Scientist: The target is a bacterial secreted protein, or possibly one domain of it, with this sequence: MNRSPLLLVLTASGLVTAACNPFRSPFKQAPVVEVTTRDANANARWNATLVSPASLAGAVQMTGTAVMTPGSNAGNTQVSVSLANASPGGVHPWQLRRGQCGMDDGVFGLADAYKSLTVDDQGRSTSSVTVPLVMPTEGNYYVRVGASAANPETVVACGNLAAPSR

The starting minibinder is: QDFFSAFEKLIEIMREIRALMKEFSKASSKKEREKLIRKAQSLFIKMLDVIGEMKDEEEREEGKEMFEALLKEFASHMKEMERRHRSQ

This is the structural model for those sequences.
Amino acid sequence: MNRSPLLLVLTASGLVTAACNPFRSPFKQAPVVEVTTRDANANARWNATLVSPASLAGAVQMTGTAVMTPGSNAGNTQVSVSLANASPGGVHPWQLRRGQCGMDDGVFGLADAYKSLTVDDQGRSTSSVTVPLVMPTEGNYYVRVGASAANPETVVACGNLAAPSR
Amino acid sequence: QDFFSAFEKLIEIMREIRALMKEFSKASSKKEREKLIRKAQSLFIKMLDVIGEMKDEEEREEGKEMFEALLKEFASHMKEMERRHRSQ
Repeated sequence: MNRSPLLLVLTASGLVTAACNPFRSPFKQAPVVEVTTRDANANARWNATLVSPASLAGAVQMTGTAVMTPGSNAGNTQVSVSLANASPGGVHPWQLRRGQCGMDDGVFGLADAYKSLTVDDQGRSTSSVTVPLVMPTEGNYYVRVGASAANPETVVACGNLAAPSR
Repeated sequence: QDFFSAFEKLIEIMREIRALMKEFSKASSKKEREKLIRKAQSLFIKMLDVIGEMKDEEEREEGKEMFEALLKEFASHMKEMERRHRSQ
């Protein structure tokens, strides 16, 4: 095993940048040359990192990502979720919701629009939905992954969406 | 009707998790340990399902207490296994 700084890279990555650069920092100029290969939706993308609640004490250690972007239609929002370190054969409902992990304010769109995550043999799953609502430009949103169809409100993974930085 | 009560299901899952904890103590490779962790994860989620299906509030609370006690036992076991791996 390599004892290089690679192991140390897992720590507190980006915390200094977050502290010094709120998403409207007047001190940071973007001198960078525009990259021609970037996603056209880069400045509209909201991202979340999903983790299992600390209350599950590491017995459930799911991880994942979620992304919210404008849909192909201006009145629509595209939401996608990717799950890892899950148990093969698991089936988990999920939703984009208003509020934040632990402080729910209701589903974004219709609950039945969100198709469950079915976990493959590698412990991974992906699901996406187009919600017929205009994508938010502000407010608090999060992604909730439930234990099962019978217990969708029992959280096994959760993450708050971060609004795009400038 | 129901061949097993909810508590009988919980007790059986708890026995399975404890058996996995013993297998984890014997596991010789990282790949084997990861497989056992994923199996334990599935079983803890099954416990949550059994508890969530209970209709009696007192039964649900007792089930939650059983879950939390086992979760603490499992976490303590995993900390001990991590300590042993570091000291090899």

Colleague: Every structure and every effect on binding here is a computed prediction, not a measurement.

Scientist: Does the mutant with Gln41Ala and Phe74Met represent an improvement in binding?

Colleague: No, a large predicted regression. Gln41, on the binder's second helix, hydrogen-bonds to the target's Ser87 and the backbone of Gln61 and Asn85. Alanine keeps only the packing against target Val60. On the third helix, Met74 hardly reaches target Ala59, where phenylalanine rested, and the binder shifts. Either loss could be responsible.

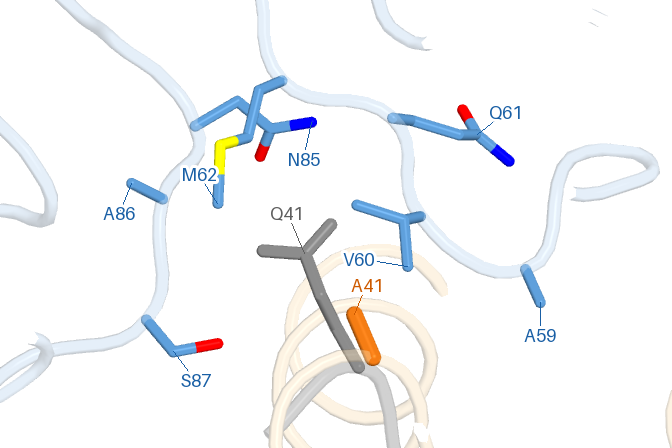
Gln41Ala near target Val60, Gln61, Asn85 and Ser87, with the old side chain gray, the new one orange and target residues blue. Only one of the repeated predictions is pictured each time, with dashes for its possible hydrogen bonds; a bond that most other predictions lack is treated as absent in the text.

Scientist: Can Gln41Ser with Glu53Leu be regarded as beneficial?

Colleague: No, the pair is predicted to be highly detrimental. Serine hydrogen-bonds to the backbone of target Ala59, but seems too short to reach glutamine's partners. Leu53 settles against target Ala150, while the binder moves and its Asp49 loses its hydrogen bonding to target Asn151.

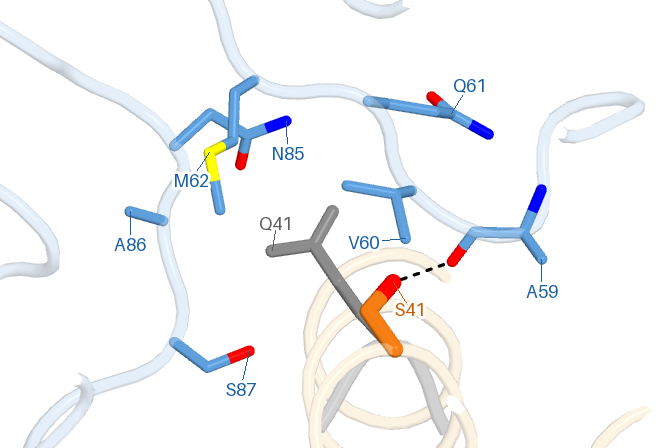
Gln41Ser with target Ala59, Val60, Gln61, Asn85 and Ser87.

Scientist: Does Leu71Phe make this a better binder?

Colleague: No, a far worse one in the prediction. Leu71, on the third helix, lies against the target's Leu56, Ala57 and Ala59. Phenylalanine sits on Gly58 and Ala59 instead. As the pose shifts, binder Phe74 leaves target Ala59 and binder Asp49 loses a hydrogen bond to target Asn151. The ring is probably too bulky here.

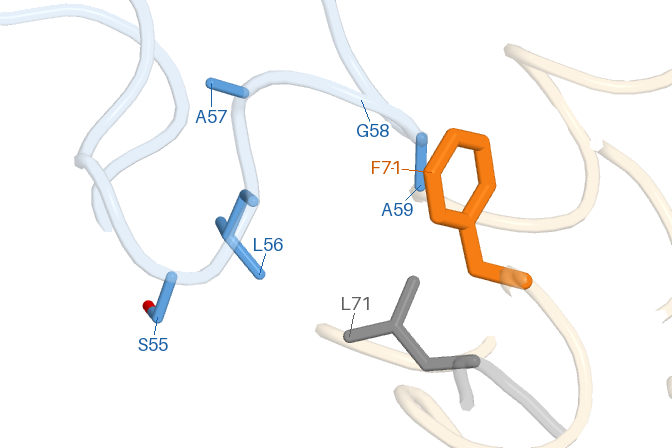
Leu71Phe beside the target stretch from Ser55 to Ala59.

Scientist: Is Leu48Ala an improvement?

Colleague: No, predicted binding falls sharply. Leu48, on the second helix, packs against target Thr154, and with alanine the binder has no reliable placement. That suggests leucine's nonpolar bulk helps seat the helix.

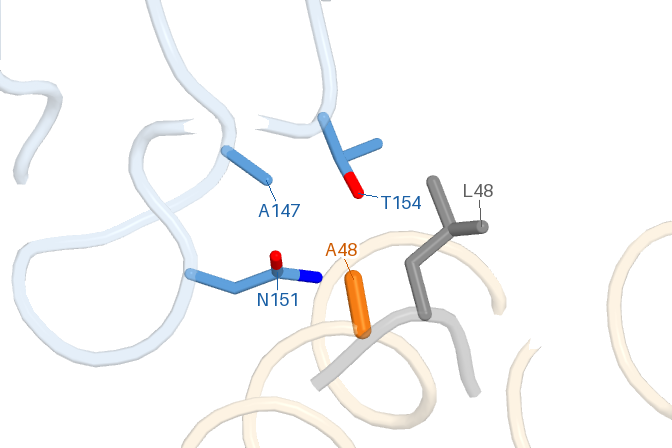
Leu48Ala near target Ala147, Asn151 and Thr154.

Scientist: Is Arg38Trp beneficial for engaging the target?

Colleague: Yes, it is predicted to be. Like arginine, tryptophan at this second-helix position hydrogen-bonds to target Asn85 and, through its backbone, to Ser87. It trades packing on Asn85 for packing across the target's Ser87, Pro88, Gln122 and Gly123. A broad, rigid ring plausibly covers that surface better than a flexible chain. This mutant becomes the working design.

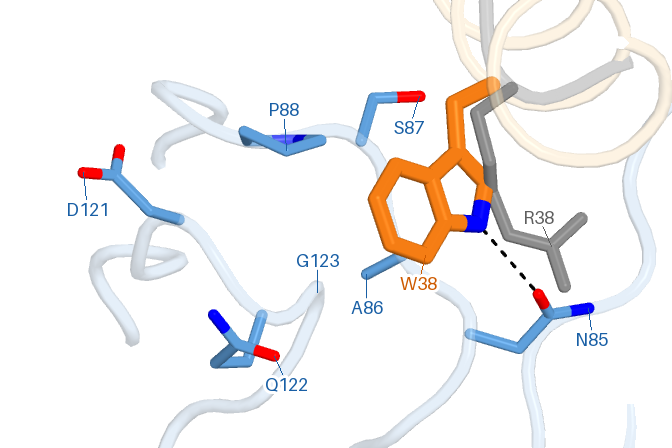
Arg38Trp with target Asn85, Ser87, Pro88, Gln122 and Gly123.

Scientist: Do Gln41Leu and Leu71Val make it a better binder?

Colleague: No, a much worse one, as modelled. Leu41 packs against the target's Val60, Met62, Ala86 and Ser87, but its side chain cannot hydrogen-bond. Binder Trp38 also loses its bond to target Asn85, and Val71 exchanges target Leu56 for Gly58. I suspect the lost polar contacts, though the two edits are not separated here.

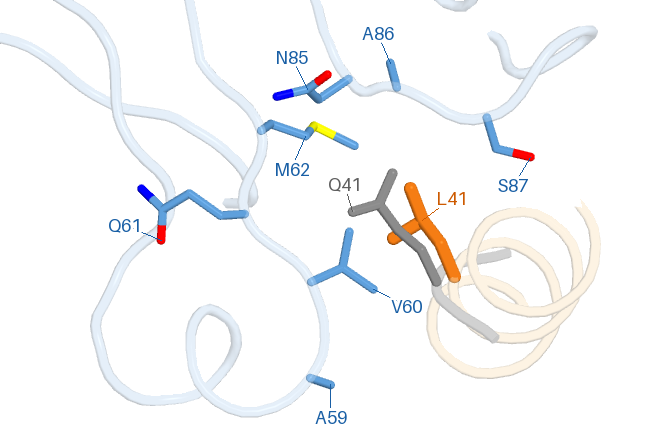
Gln41Leu among target Val60, Met62, Ala86 and Ser87.

Scientist: Does Leu71Val with Phe74Tyr represent an improvement?

Colleague: Yes, a predicted improvement, and both edits enter the working design. Val71 gives up target Leu56 but stays on Ala59, while Tyr74 extends phenylalanine's contact with Ala59 to Gly58. The smaller and larger side chains may fit this loop well together, though neither can take sole credit. Valine being acceptable here also points toward Gln41Leu as the previous mutant's problem.

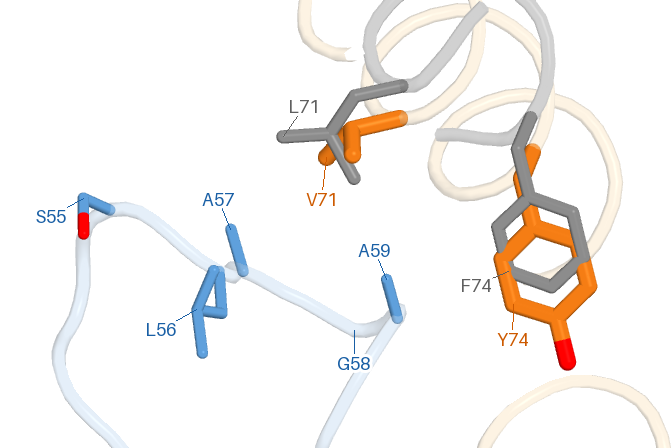
Leu71Val and Phe74Tyr along the target loop containing Leu56, Gly58 and Ala59.

Scientist: Can Gln41Ala, Phe44Tyr and Gly52Glu together be considered beneficial?

Colleague: No, they are computed to be detrimental. Tyr44 rests on target Ala59 just as phenylalanine did, and Glu52 adds packing against target Asn151. Ala41, however, gives up glutamine's hydrogen bonds and its contact with target Met62, which is the likeliest cost.

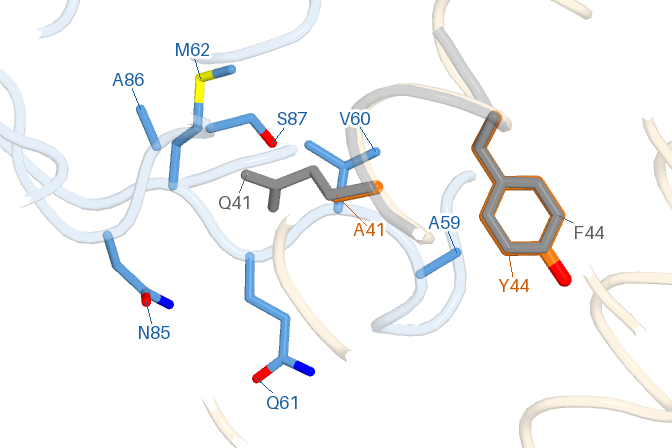
Gln41Ala and Phe44Tyr near target Ala59, Val60, Met62, Asn85 and Ser87.

Scientist: Do Glu16Gln and Arg83Ala make a better binder?

Colleague: No, it's predicted to be about the same. These positions, on the first and third helices, make no lasting contact with the target before or after, so removing their charges seems to matter little. The working design stays as it is.

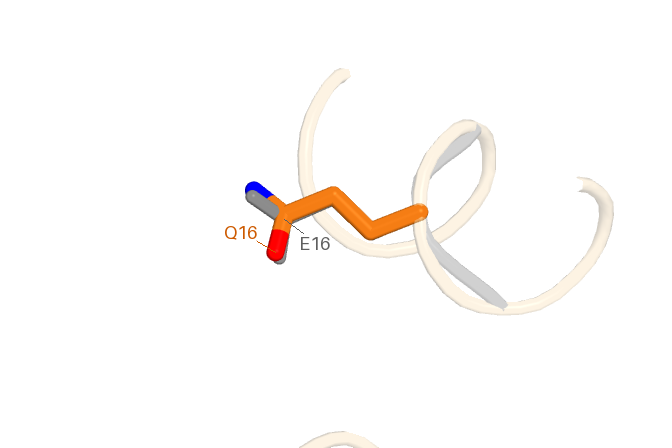
Glu16Gln, with the old binder laid onto the new pose and no target residue close enough to draw.

Scientist: Does the Phe44Lys and Ile45Arg mutant improve binding?

Colleague: No, the prediction is a severe regression. Phe44 packed against target Ala59, and Ile45 against Ala147 and Val156. With both charged, the binder adopts a different pose, where Lys44 grazes target Leu133 and Arg45 lies against Leu133 and the like-charged Arg98. The original nonpolar patch presumably cannot compensate for burying charges.

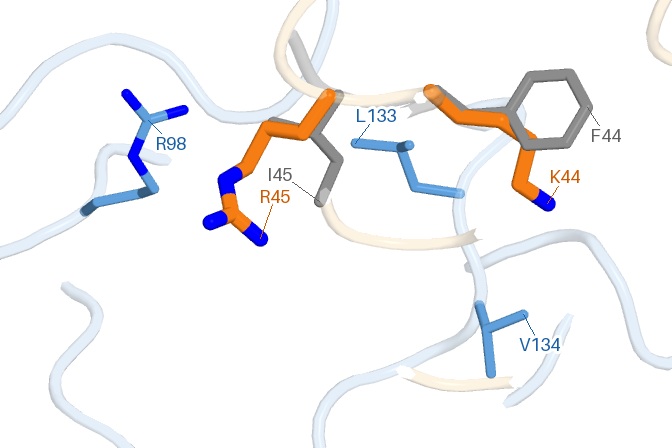
Phe44Lys and Ile45Arg near target Arg98, Leu133 and Val134, with the old binder laid onto the new pose.

Scientist: Are Phe24Tyr, Gly52His and Ala75Arg beneficial?

Colleague: Yes, the set is predicted to help, and all three join the working design. Gly52, on the second helix, only brushed target Asn151, whereas histidine packs against it and hydrogen-bonds to it. Position 24 stays off the target, and position 75 still just skims target Ala57. The polar ring of His52 is the most plausible contributor, but no mutant isolates it.

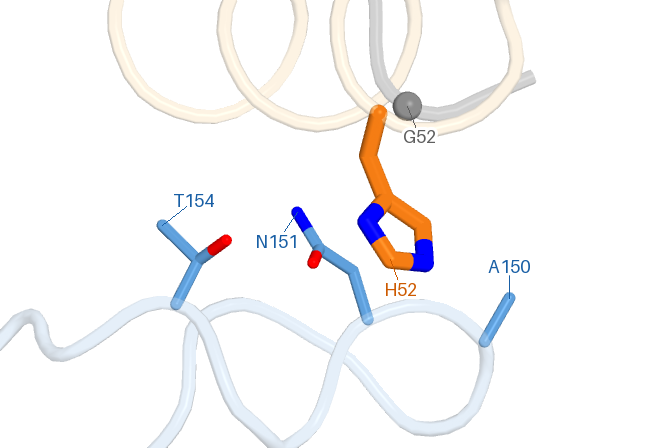
Gly52His beside target Ala150, Asn151 and Thr154.

Scientist: Do Met78Ile and Lys79Glu make it bind better?

Colleague: No, expected binding is essentially no different. Both are on the third helix without steady contact with the target in either form, which may be why even a charge reversal has little effect. Neither is kept.

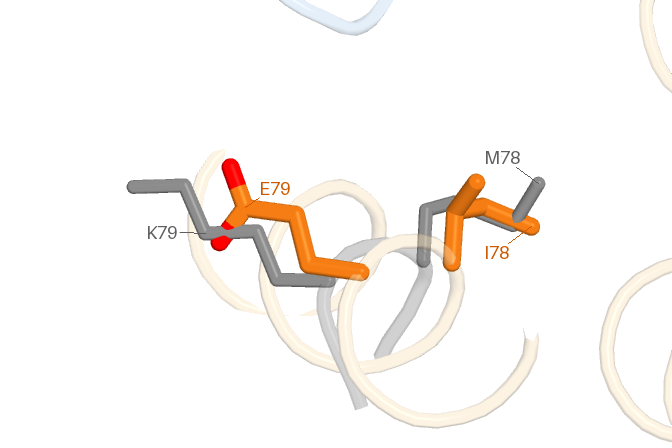
Met78Ile and Lys79Glu, with no target residue near enough to draw.

Scientist: Is Glu58Pro an improvement?

Colleague: No, predicted binding is neither better nor worse. Proline can disrupt a helix, but this third-helix position does not engage the target with either residue, and the change appears tolerated. Glutamate stays.

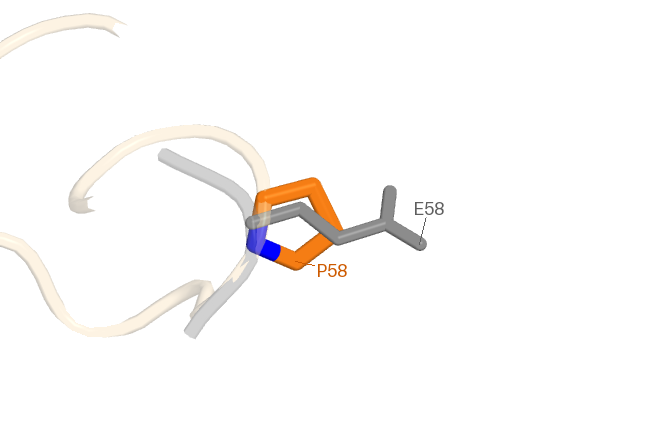
Glu58Pro, with no target residue within drawing range.

Scientist: Can Val50Ala be regarded as beneficial?

Colleague: No, it is inconsequential in the prediction and is not adopted. Although position 50 is on the second helix, neither side chain holds a contact with the target. Binder His52 gains a hydrogen bond to the backbone of target Ala150, without a clear benefit.

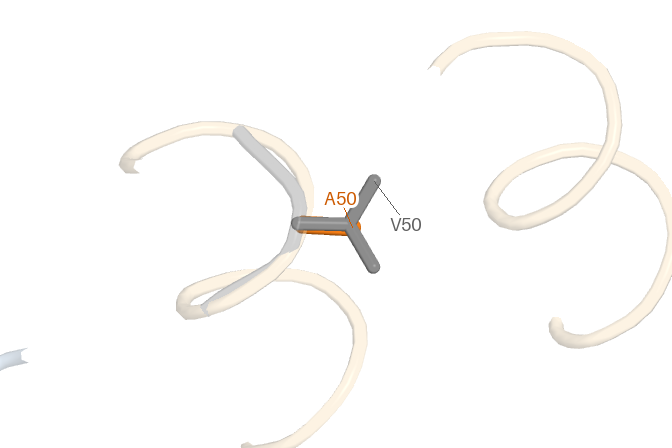
Val50Ala, with no target residue close enough to show.

Scientist: Do Ser5Gln, Ile37Arg and Lys46Gln make a better binder?

Colleague: No, the computed result is much the same, so the working design is unchanged. Positions 5 and 46 remain clear of the target. Arg37 reaches target Asn85 with a hydrogen bond that isoleucine could not make. Exposed hydrogen bonds compete with water, which may explain the lack of gain.

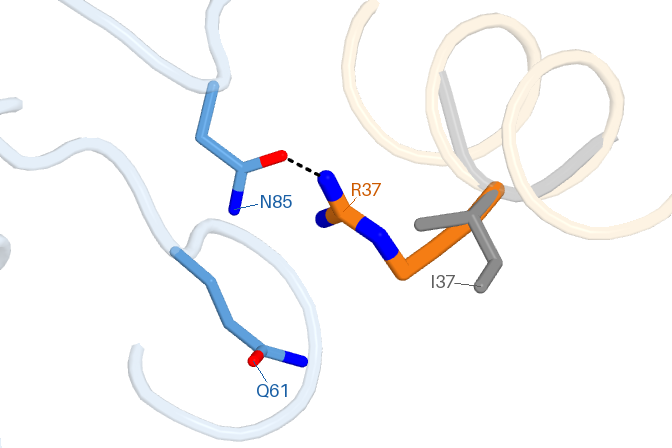
Ile37Arg near target Gln61 and Asn85.

Scientist: Does Gln41Met with Ile45Trp represent an improvement?

Colleague: No, a large predicted regression, with no dependable pose. Methionine lacks the amide behind Gln41's hydrogen bonds, and tryptophan may be too big for Ile45's place against the target's Val60, Ala147 and Val156. Without a trustworthy structure, both explanations are tentative.

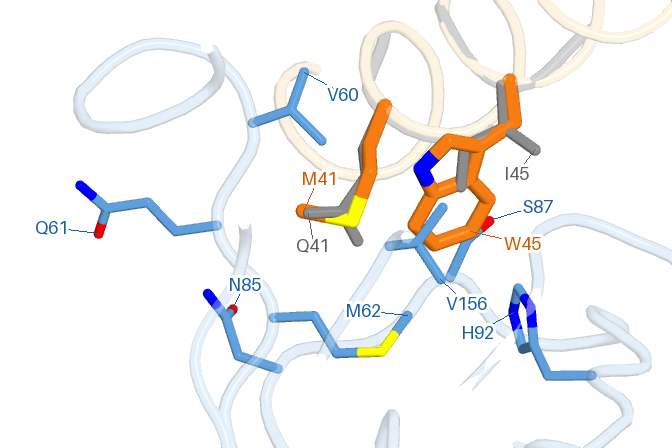
Gln41Met and Ile45Trp with target Val60, Gln61, Met62, Asn85, Ser87, His92 and Val156.

Scientist: Are Gln41Ser, Asp49Glu and Phe67Val beneficial together?

Colleague: No, they are predicted to be strongly detrimental. Ser41 retains only the packing on target Val60, and Val67 scarcely reaches target Leu56, which phenylalanine covered. Glu49 preserves aspartate's hydrogen bonds to target Ser148 and Asn151 and adds packing. Despite some gains elsewhere, binder Ser42 and His52 lose their bonds to target Ser87 and Asn151, respectively, and binder Leu48 leaves target Thr154. The blame cannot be assigned to one edit.

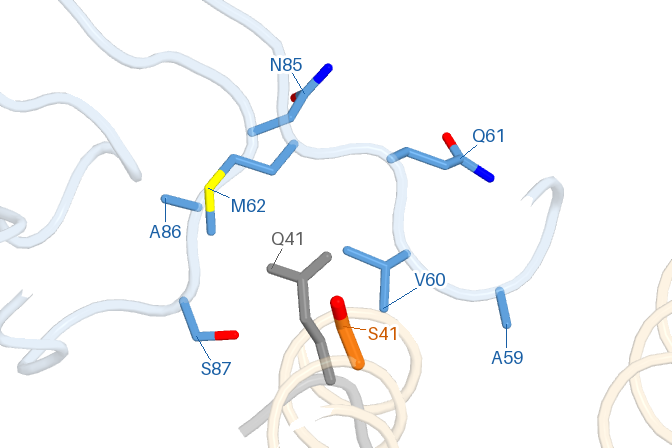
Gln41Ser near target Val60, Gln61, Met62, Asn85 and Ser87.

Scientist: Do Asp2Thr, Ser28Lys and Ser42Ala make it a better binder?

Colleague: No, it's about the same as modelled, and they are not retained. Positions 2 and 28 are in binder loops with no steady target contact. Position 42 hydrogen-bonds to target Ser87 through its own backbone, which alanine does too, so the serine hydroxyl looks dispensable.

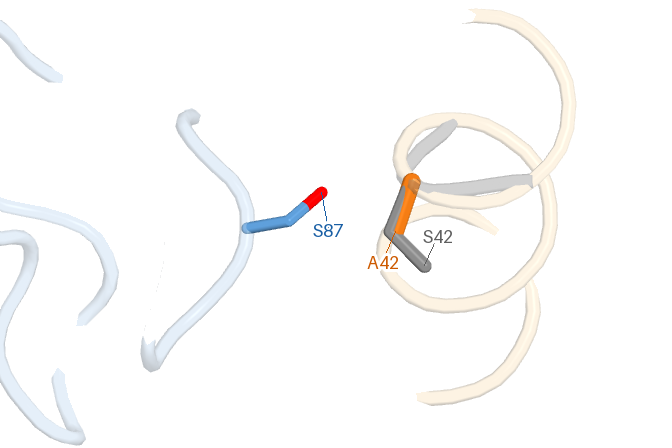
Ser42Ala beside target Ser87.

Scientist: Which design is best overall?

Colleague: The working design carrying Phe24Tyr, Arg38Trp, Gly52His, Leu71Val, Phe74Tyr and Ala75Arg. It is predicted to bind far better than the start, with a confidently modelled interface.

Its sequence is: QDFFSAFEKLIEIMREIRALMKEYSKASSKKEREKLIWKAQSLFIKMLDVIHEMKDEEEREEGKEMFEALVKEYRSHMKEMERRHRSQ

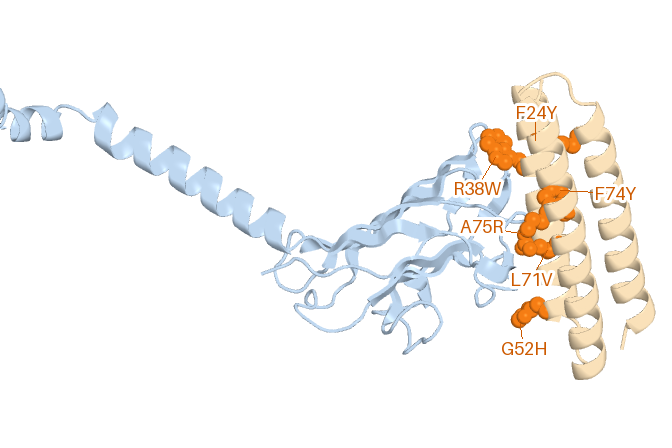
The whole final complex, with the target pale blue, the binder pale orange and side chains that differ from the start as orange spheres.

Scientist: What does this target want from a binder?

Colleague: The predictions favor a second helix with a nonpolar middle and hydrogen bonding at both ends. At one end, Trp38 spreads over the target's Pro88, Gln122 and Gly123, while Gln41's amide reaches Gln61, Asn85 and Ser87. Every mutant replacing Gln41 fares worse, though each carries other edits too. In the middle, Phe44, Ile45 and Leu48 cover the target's Leu56, Ala59, Val60, Ala147, Thr154 and Val156. At the other end, Asp49 bonds to target Ser148 and Asn151, and His52 to Asn151.

On the third helix, the predictions favor Phe67 against target Leu56, and a compact Val71 paired with an aromatic Tyr74 over the loop at target Gly58 and Ala59. They argue against losing the amide at binder position 41, charging 44 and 45 together, shrinking 48 to alanine, or putting a bulky ring at 71. Edits confined to positions away from the interface offer little predicted gain.